A phenylalanine, its aromatic ring set in a loop right beside an aspartate, was the most distinctive residue of the site studied here. It belonged to an ACT domain-containing protein from an unclassified Spirochaetota bacterium, and the binder was a nanobody of 114 residues.

Target sequence: MIKQVSVFMENRVGRLYHIAKTLGEKKINIRALSLADTSDFGILRLIVDEPDKAIEILKAEKYTVSPTNVLAIEVEDHPGGLSEILGTFDKNAINIEYMYALPKRTGGKAVMIFRFDDAEIEKKLSMAGVKPLKDEDIKTI

Starting nanobody: QVQLVETGGGLVQPGGSLRLSCTASGFPFDIDLNTWYRQAPGKQRELVAVILGVPGRKNYTDSVRGRFTISRDNTKNMVYLQMNSLKPEDTAVYYCNVGGGESWGQGTQVTVSS

A model of the two together, with the target as the first chain:
């Protein structure tokens, strides 16, 4: 699994800008992000190059921030590629809590970040023939 | 789909205590965000408490800080809200939420009156 930085944002005006500016000033590279927003709050999900440092920086700025374990999974980068992996999850009764893209510069396959709500997810993925990327793999893309 | 059930509400006198529970039914799972909200009649739903990540970073709205404690038991898929020194203004239906999702339970009524 890889470490996502999760930030709870009750007051959302200007918070995204401040987070991005603060991390940028501290030389933290944002590799991917997803903003989940409800009528009551937002949660910012970040993949960064230095997650522990990012968490310390954002805690110092009084944000409610914590690590979350997520999985990076390669998806075929052609029409229908996403439906193929989602079909595999459906056939194996794997429920996705959320997902978002991890941009990469090299061709071939796309990389998607997944959060699952199943404590036995790694076992189910192995049985389904799905191999998540390791943390070292994420660093080179 | 995750189903949420809030319990532990009731009628209590000012200064009293209640412990709310939130049960997530279904399969064993790992959840990174739990919140408690409350809604009084005719008012907007407001944040009460949050626990984020593992082992869990906690935060509270100012009106309950020092009186309420959010906690989580991952082995039971339970989230709790310990409410001490209750005031009439704490009267509301209390809701839990998981994962920042769109699903809400039916809530549990807390009434604080003399």
């Amino acid at each position: 699994m890889i470490k996502q930085v999760s930030v709870f944002m009750e007051n959302r005006v200007g918070r995204l800008y401040h987070i991005a500016k603060t991390l940028g000033e501290k030389k933290i590279n944002i590799r991917a992000l997803s903003l989940a927003d409800t009528s009551d709050f937002g949660i910012l999900r970040l993949i960064v190059d230095e997650p522990d440092k990012a968490i310390e920086i954002l805690k110092a700025e009084k944000y409610t921030v914590s690590p979350t374990n997520v999985l990076a999974i390669e998806v075929e980068d052609h029409p229908g590629g996403l439906s193929e992996i989602l079909g595999t999850f459906d056939k194996n009764a794997i429920n996705i809590e959320y997902m978002y893209a991890l941009p990469k510069r090299t061709g071939g396959k796309a990389v998607m970040i997944f959060r699952f709500d199943d404590a036995e997810i790694e076992k189910k993925l192995s049985m389904a023939g799905v191999k998540p990327l390791k943390d070292e793999d994420i660093k080179t893309i | 789909q995750v189903q949420l059930v809030e319990t532990g509400g009731g009628l209590v006198q000012p200064g009293g205590s209640l412990r709310l529970s939130c049960t997530a039914s279904g399969f064993p799972f790992d959840i990174d965000l739990n919140t408690w909200y409350r809604q009084a009649p005719g008012k907007q739903r407001e944040l009460v408490a949050v626990i984020l990540g593992v082992p869990g970073r906690k935060n509270y709205t100012d009106s309950v800080r020092g009186r309420f404690t959010i906690s989580r038991d991952n082995t039971k898929n339970m989230v709790y809200l310990q409410m001490n020194s209750l005031k009439p203004e704490d009267t509301a239906v209390y809701y839990c939420n998981v994962g920042g999702g769109e699903s809400w339970g039916q809530g549990t009524q807390v009434t604080v009156s003399s």

Every structure and every effect on binding came from a model's predictions, and none was measured. Each mutant was built on, and compared with, the best design so far, called the incumbent. Residues are numbered sequentially along each chain, not by an antibody scheme.

## Gly99Arg

The binder was modified through Gly99Arg, and its predicted affinity fell. This CDR3 edit put a long, positive side chain where there had been none. Neither the starting design nor the mutant could be placed reliably on the target, so no contact explained the drop.

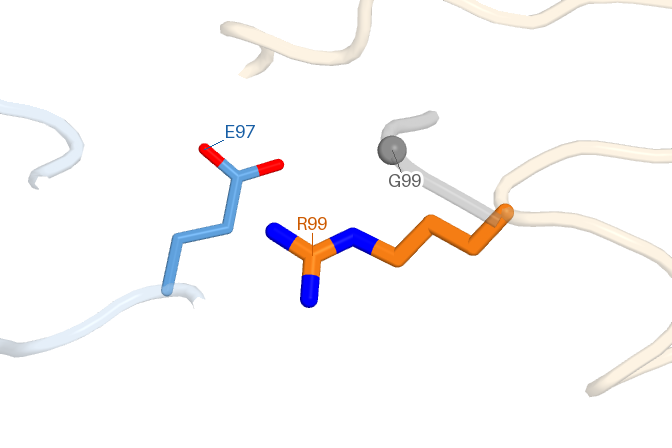
Gly99Arg is shown with target Glu97, with the old side chain in gray, the new one in orange and the target in blue. Throughout, dashed lines are the polar contacts of just the one model drawn; a bond that most other predictions lack is treated as absent in the text.

## Asp32Thr

Against the incumbent, Asp32Thr was predicted to make a poorer binder. The edit removed a negative charge from CDR1, but the binding position remained uncertain and offered no explanation. The starting design stayed in place.

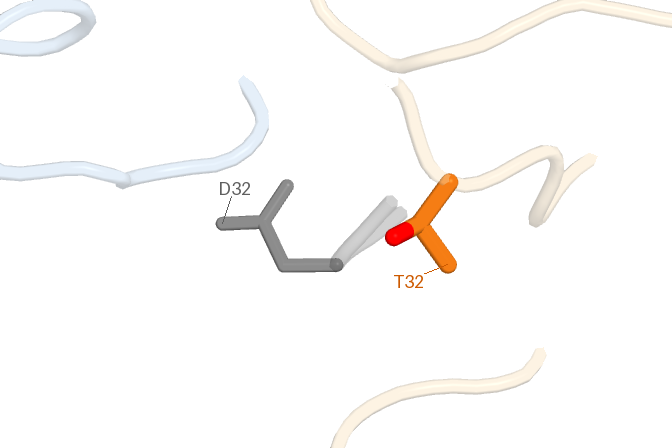
Asp32Thr is shown with the old binder laid onto the new pose and no target residue close enough to draw.

## Pro28Thr + Gly100Leu

Pro28Thr + Gly100Leu was likely an improvement, and the nanobody now took up a defined position. In CDR3, Leu100 lay against the target's Ala36, Thr38 and Phe41, the loop phenylalanine, while Thr28 in CDR1 only grazed target Asp117. A leucine covering this largely nonpolar patch was a plausible anchor, although neither edit was tested alone. Both were carried forward.

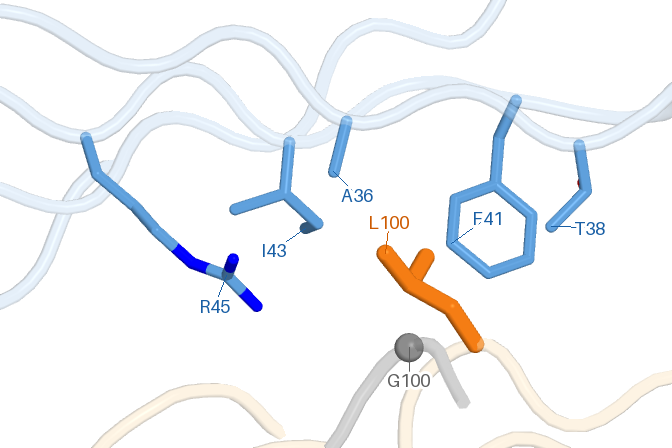
Gly100Leu is shown with target Ala36, Thr38, Phe41, Ile43 and Arg45.

## Asp30Phe

When Asp30Phe was introduced into the incumbent, predicted binding weakened. Asp30, in CDR1, had formed a salt bridge and a backbone hydrogen bond with target Arg115, and without it the model could no longer settle on a pose. A phenyl ring cannot supply the negative charge that arginine pairs with, which probably contributed.

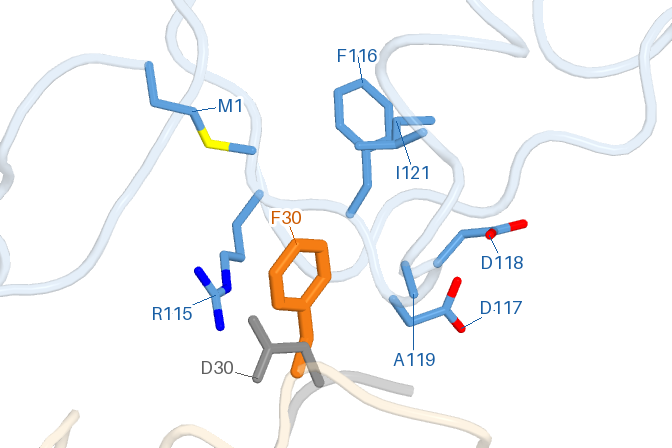
Asp30Phe is shown with target Arg115, Phe116, Asp117 and their neighbors.

## Asp32Arg + Leu52Ala

In the computational screen, Asp32Arg + Leu52Ala was predicted to weaken binding greatly. Asp32 had hydrogen-bonded to target Thr68, and Leu52 in CDR2 had rested on the target's Ser6, Thr64, Val65 and Ser66. The mutant had no dependable pose. Either the reversed charge or the shortened hydrophobic side chain could have been responsible.

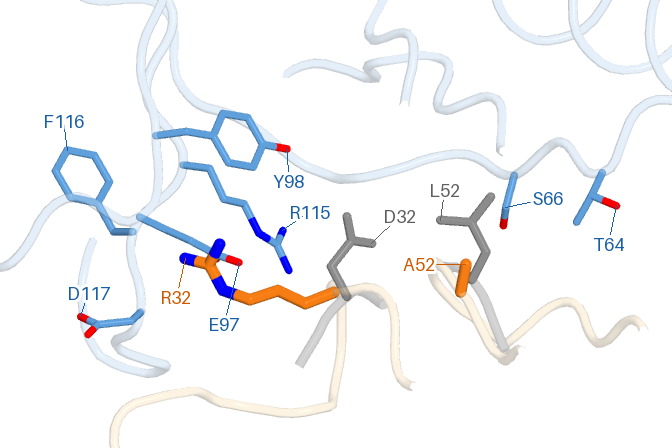
Asp32Arg + Leu52Ala is laid onto the earlier design's pose, with target Thr64, Ser66, Glu97 and Arg115 among the residues drawn.

## Arg57Ala

From what the model said, Arg57Ala likely enhanced binding by a wide margin. Arg57, in CDR2, had held its positive charge close to the target's Lys59. Alanine kept the contact with target Thr64 and added Val65, presumably relieving both repulsion and crowding.

Elsewhere, binder Asp30 gained a main-chain hydrogen bond with target Asp117. Binder Thr35 and Leu47 settled against target Phe41, while binder Tyr37 left it. This mutant became the incumbent.

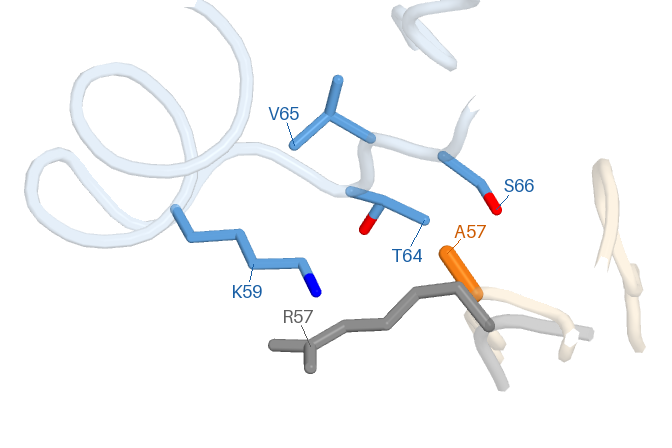
Arg57Ala is shown with target Lys59, Thr64, Val65 and Ser66.

## Gly56Asn

With Gly56Asn in the binder, expected affinity fell. Glycine had only brushed target Ser66, and asparagine found no lasting partner. Despite new contacts nearby, binder Leu52 drew away from the target's Val7 and Phe8. Glycine permits unusual backbone angles, so replacing it may have reshaped CDR2.

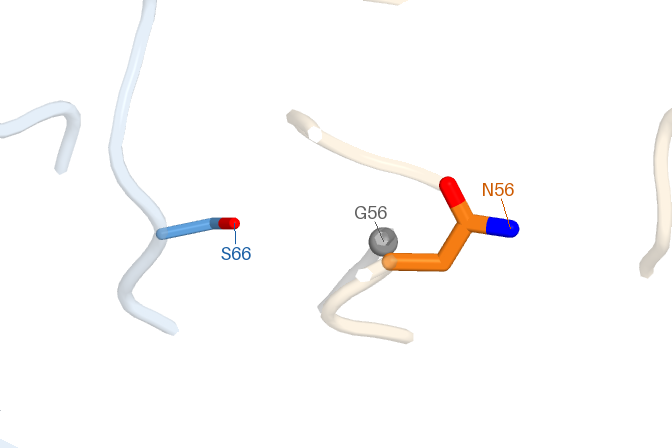
Gly56Asn is shown with target Ser66.

## Asp32Glu

Compared with the incumbent, Asp32Glu was predicted to leave binding about the same. Aspartate had hydrogen-bonded to the target's Thr68 and Tyr98. The longer glutamate kept the Tyr98 bond, traded the Thr68 bond for bonds to target Gln4 and Ser6, and formed a salt bridge with target Arg45. However, binder Asp30 lost its main-chain bond to target Asp117, and binder Leu52 left target Ile43. Gains and losses apparently cancelled, and Asp32 was retained.

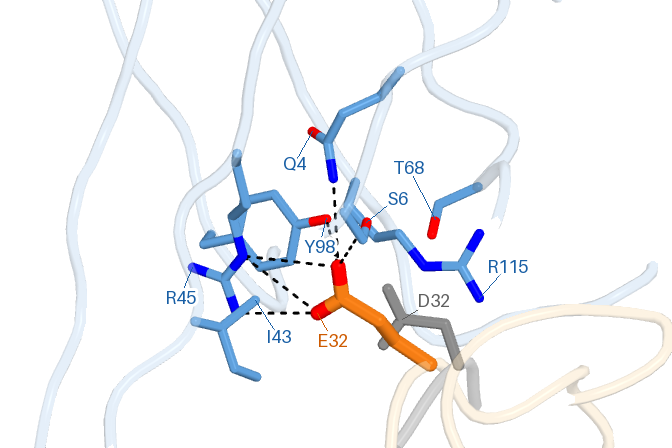
Asp32Glu is shown with target Gln4, Ser6, Arg45, Thr68 and Tyr98 among the residues drawn.

## Asp30Leu + Asp32Ser

Asp30Leu + Asp32Ser was likely a major setback. Leu30 kept none of the aspartate's contacts with the target's Arg115, Asp117 and Ala119. Ser32 lost the hydrogen bonds to target Thr68 and Tyr98 and merely skimmed Glu97 and Arg115. Removing both acids dismantled the polar network of CDR1, though the share of each edit was unknown.

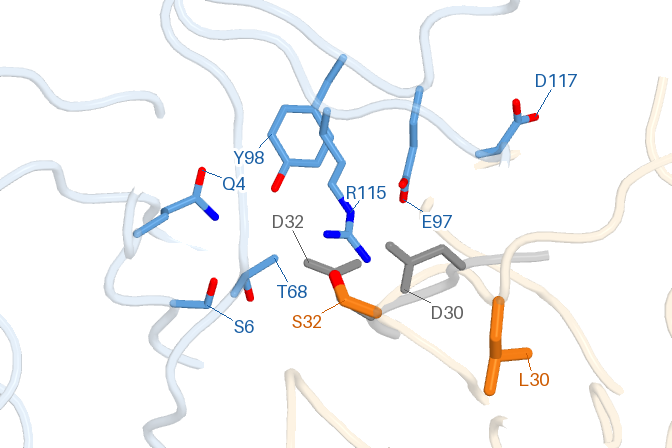
Asp30Leu + Asp32Ser is shown with target Thr68, Tyr98, Arg115, Asp117 and others.

## Gly53Ala

Once Gly53Ala was introduced, modelled binding weakened sharply. This CDR2 glycine had lightly touched the target's Ser66, Pro67 and Thr68. Alanine made a backbone hydrogen bond to Ser66, but other contacts shifted. Binder Asp32 swapped its bond to target Thr68 for a salt bridge with Arg45, binder Asp30 lost its bond to target Asp117, and binder Leu52 left target Ser6. Even a methyl group may have been too much here.

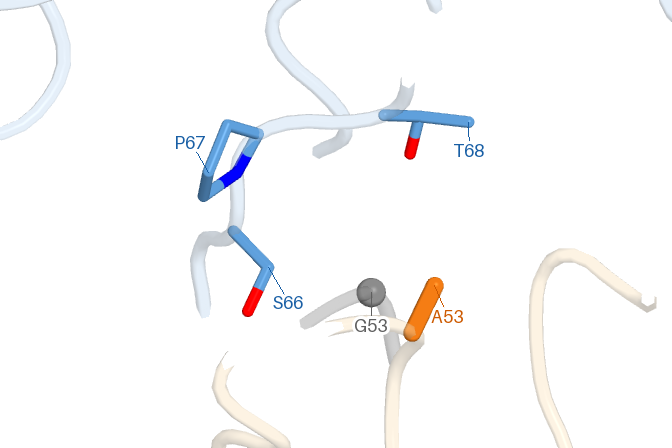
Gly53Ala is shown with target Ser66, Pro67 and Thr68.

## Asp30Thr

The screen predicted that Asp30Thr would weaken binding. Threonine preserved the backbone hydrogen bond to target Arg115, but not the salt bridge or the contacts with target Asp117 and Ala119. Binder Val54 also lost its bond to target Ser66. Since a small polar residue fell short as the bulky phenylalanine had, the negative charge seemed to matter.

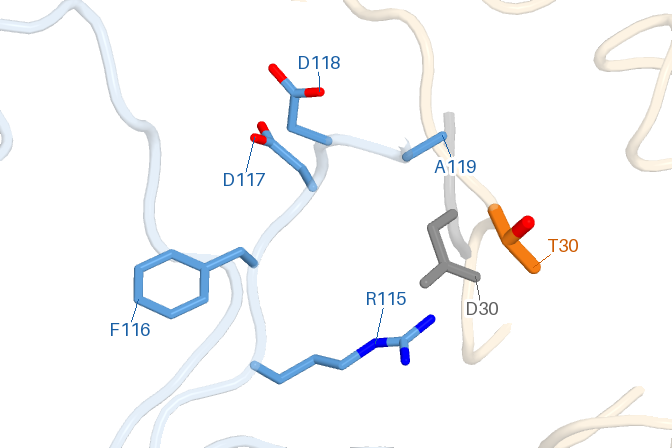
Asp30Thr is shown with target Arg115, Phe116, Asp117, Asp118 and Ala119.

## Thr28Asn + Val50Glu

According to the model, Thr28Asn + Val50Glu likely diminished binding severely. Asn28, like threonine, stayed at the fringe of the target's Asp117, Asp118 and Ala119. Glu50 in CDR2 still lay on target Phe8, but brought a charge to an aromatic surface, and binder Asn59 lost contact with that ring. The cost of stripping water from a carboxylate was a plausible cause, though the edits were not separated.

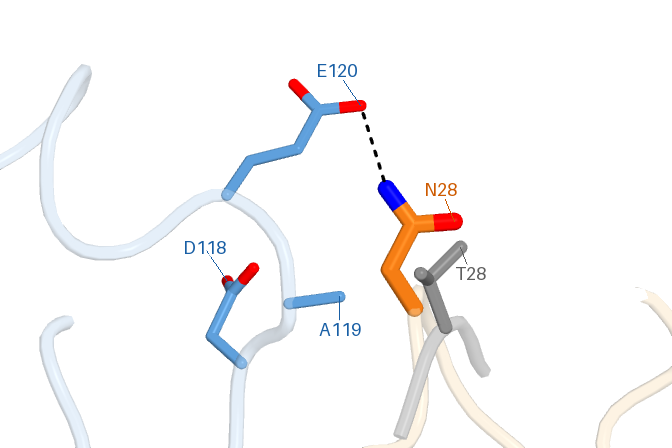
Thr28Asn is shown with target Asp118, Ala119 and Glu120.

## Pro55Asp

The binder was altered through Pro55Asp, and its computed affinity rose. Proline had scarcely reached target Ser66. Aspartate formed a backbone hydrogen bond to it, rested on target Pro67 and made a salt bridge with target Lys59. The lysine that had once faced a like charge now had an opposite one, which probably helped. Asp55 joined the incumbent.

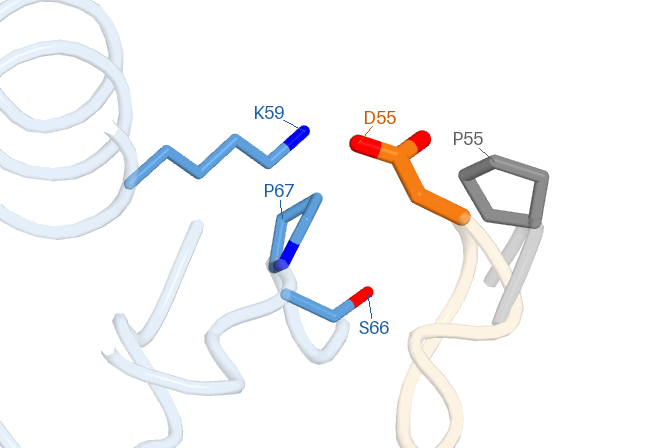
Pro55Asp is shown with target Lys59, Ser66 and Pro67.

## Thr28Arg + Phe29Leu

Against the incumbent, Thr28Arg + Phe29Leu was predicted to give a better binder. Thr28 had simply leaned on target Ala119. Arg28 made a main-chain hydrogen bond with that residue and reached target Glu120 to form a salt bridge. Leu29, like the phenylalanine before it, hardly met the target. The contacts pointed to arginine suiting this acidic loop, but the gain belonged to the pair, and both edits were kept.

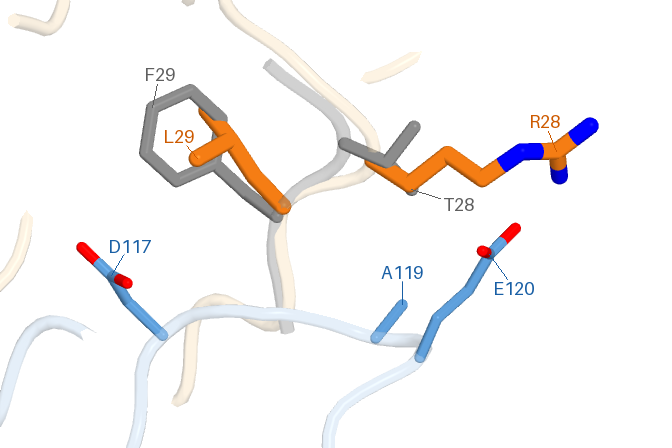
Thr28Arg + Phe29Leu is shown with target Asp117, Ala119 and Glu120.

## Leu33Met + Val54Thr

Leu33Met + Val54Thr was likely a step backward. Met33 in CDR1 covered the target's Phe41 and Ile43, as leucine had. Thr54 in CDR2 kept valine's backbone bonds and replaced its packing on target Pro67 with another hydrogen bond. Meanwhile binder Thr35, Leu52 and Leu100 lost contact with target Phe41, Phe8 and Thr38, respectively. Looser packing may have outweighed the added bond.

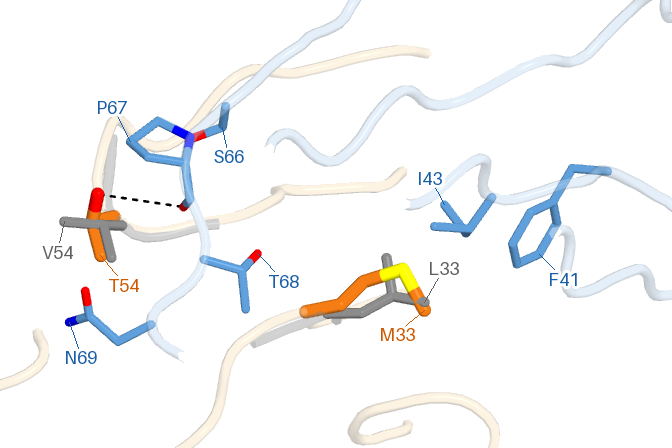
Leu33Met + Val54Thr is shown with target Phe41, Ile43, Ser66, Pro67, Thr68 and Asn69.

## Ala57Leu

When Ala57Leu was placed in the incumbent, predicted binding dropped steeply. Leucine extended alanine's contact with target Thr64 to Val65 and Ser66, while distant binder Arg28 stopped packing against target Glu120. These changes did not readily explain so large a loss. With both arginine and leucine faring much worse than alanine, the position appeared to favor a small residue.

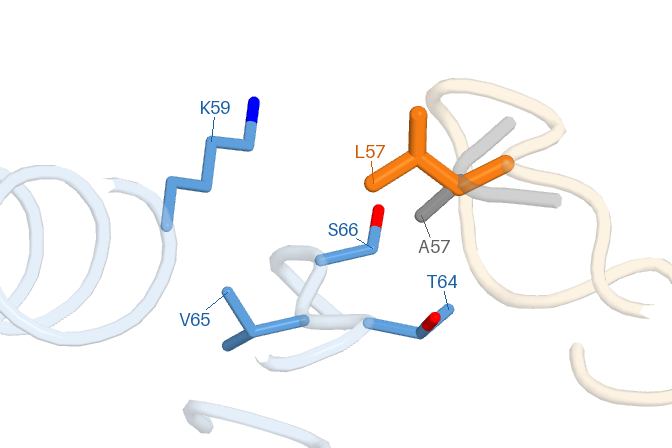
Ala57Leu is shown with target Lys59, Thr64, Val65 and Ser66.

## Leu52Val

In the screen, Leu52Val was predicted to weaken binding substantially. Valine kept the backbone hydrogen bond to target Ser66 but lost leucine's packing against the target's Ser6, Phe8 and Ile43. Binder Arg28 also lost its salt bridge to target Glu120. Valine is just one carbon smaller, so leucine's reach seemed to help seat the whole nanobody.

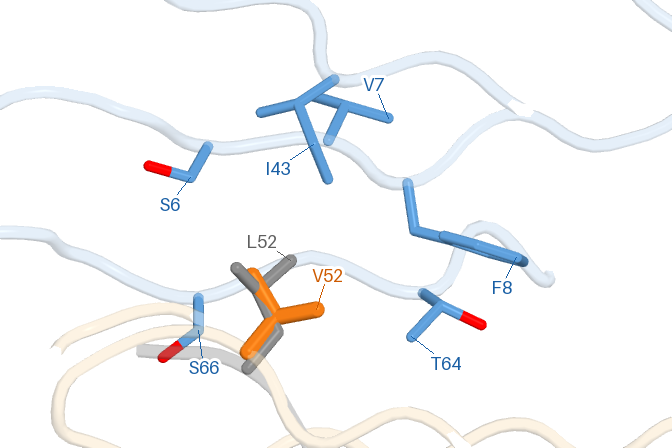
Leu52Val is shown with target Ser6, Phe8, Ile43, Ser66 and their neighbors.

## Leu52His + Asp55Gly

By the model's account, Leu52His + Asp55Gly likely diminished binding greatly, and no reliable pose remained. The pair put a polar ring in place of leucine's hydrophobic contacts and removed the acid that had paired with target Lys59. Either loss could have mattered.

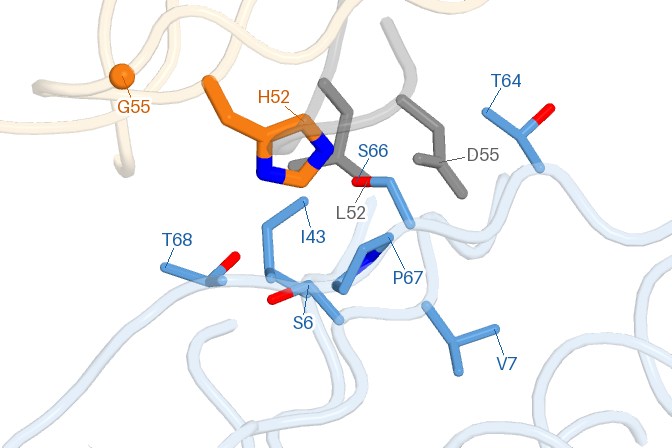
Leu52His + Asp55Gly is shown with target Ser6, Ile43, Ser66 and Pro67 among the residues drawn.

## What the predictions favored

The best design overall carried Pro28Arg + Phe29Leu + Pro55Asp + Arg57Ala + Gly100Leu. It had a confidently modelled interface and was predicted to bind far better than the starting nanobody.

Final nanobody: QVQLVETGGGLVQPGGSLRLSCTASGFRLDIDLNTWYRQAPGKQRELVAVILGVDGAKNYTDSVRGRFTISRDNTKNMVYLQMNSLKPEDTAVYYCNVGLGESWGQGTQVTVSS

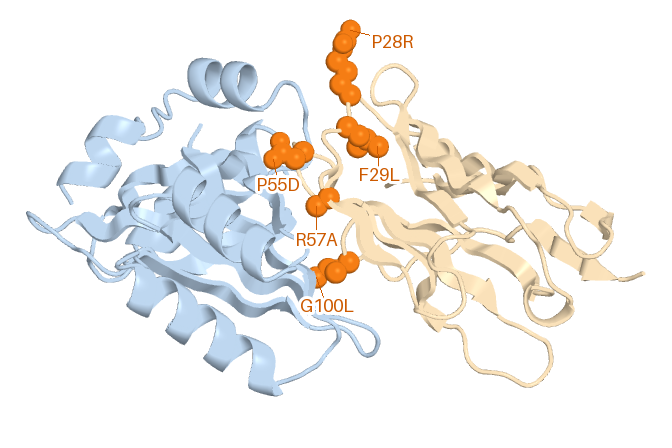
The final complex is shown with the target in pale blue, the binder in pale orange and the side chains that differ from the start as orange spheres.

The predictions favored nonpolar cover for the target's Phe8, Phe41 and Ile43. Binder Leu52 reached Phe8 and Ile43, supported by Leu33, Leu47 and Val50, while binder Leu100 lay across target Ala36, Thr38 and Phe41. Beside this patch, the CDR2 backbone hydrogen-bonded to target Ser66 and Pro67, and it fared best with glycine at binder positions 53 and 56 and alanine at 57.

Around the edge, the predictions favored complementary charges: binder Asp30 for target Arg115, binder Asp55 for target Lys59 and, less certainly, binder Arg28 for target Glu120. Binder position 32 accepted either aspartate or glutamate. The changes to avoid were shortening Leu52, removing the CDR1 acids, adding bulk to the small CDR2 residues, placing a positive charge near target Lys59 and, probably, setting a charge against target Phe8.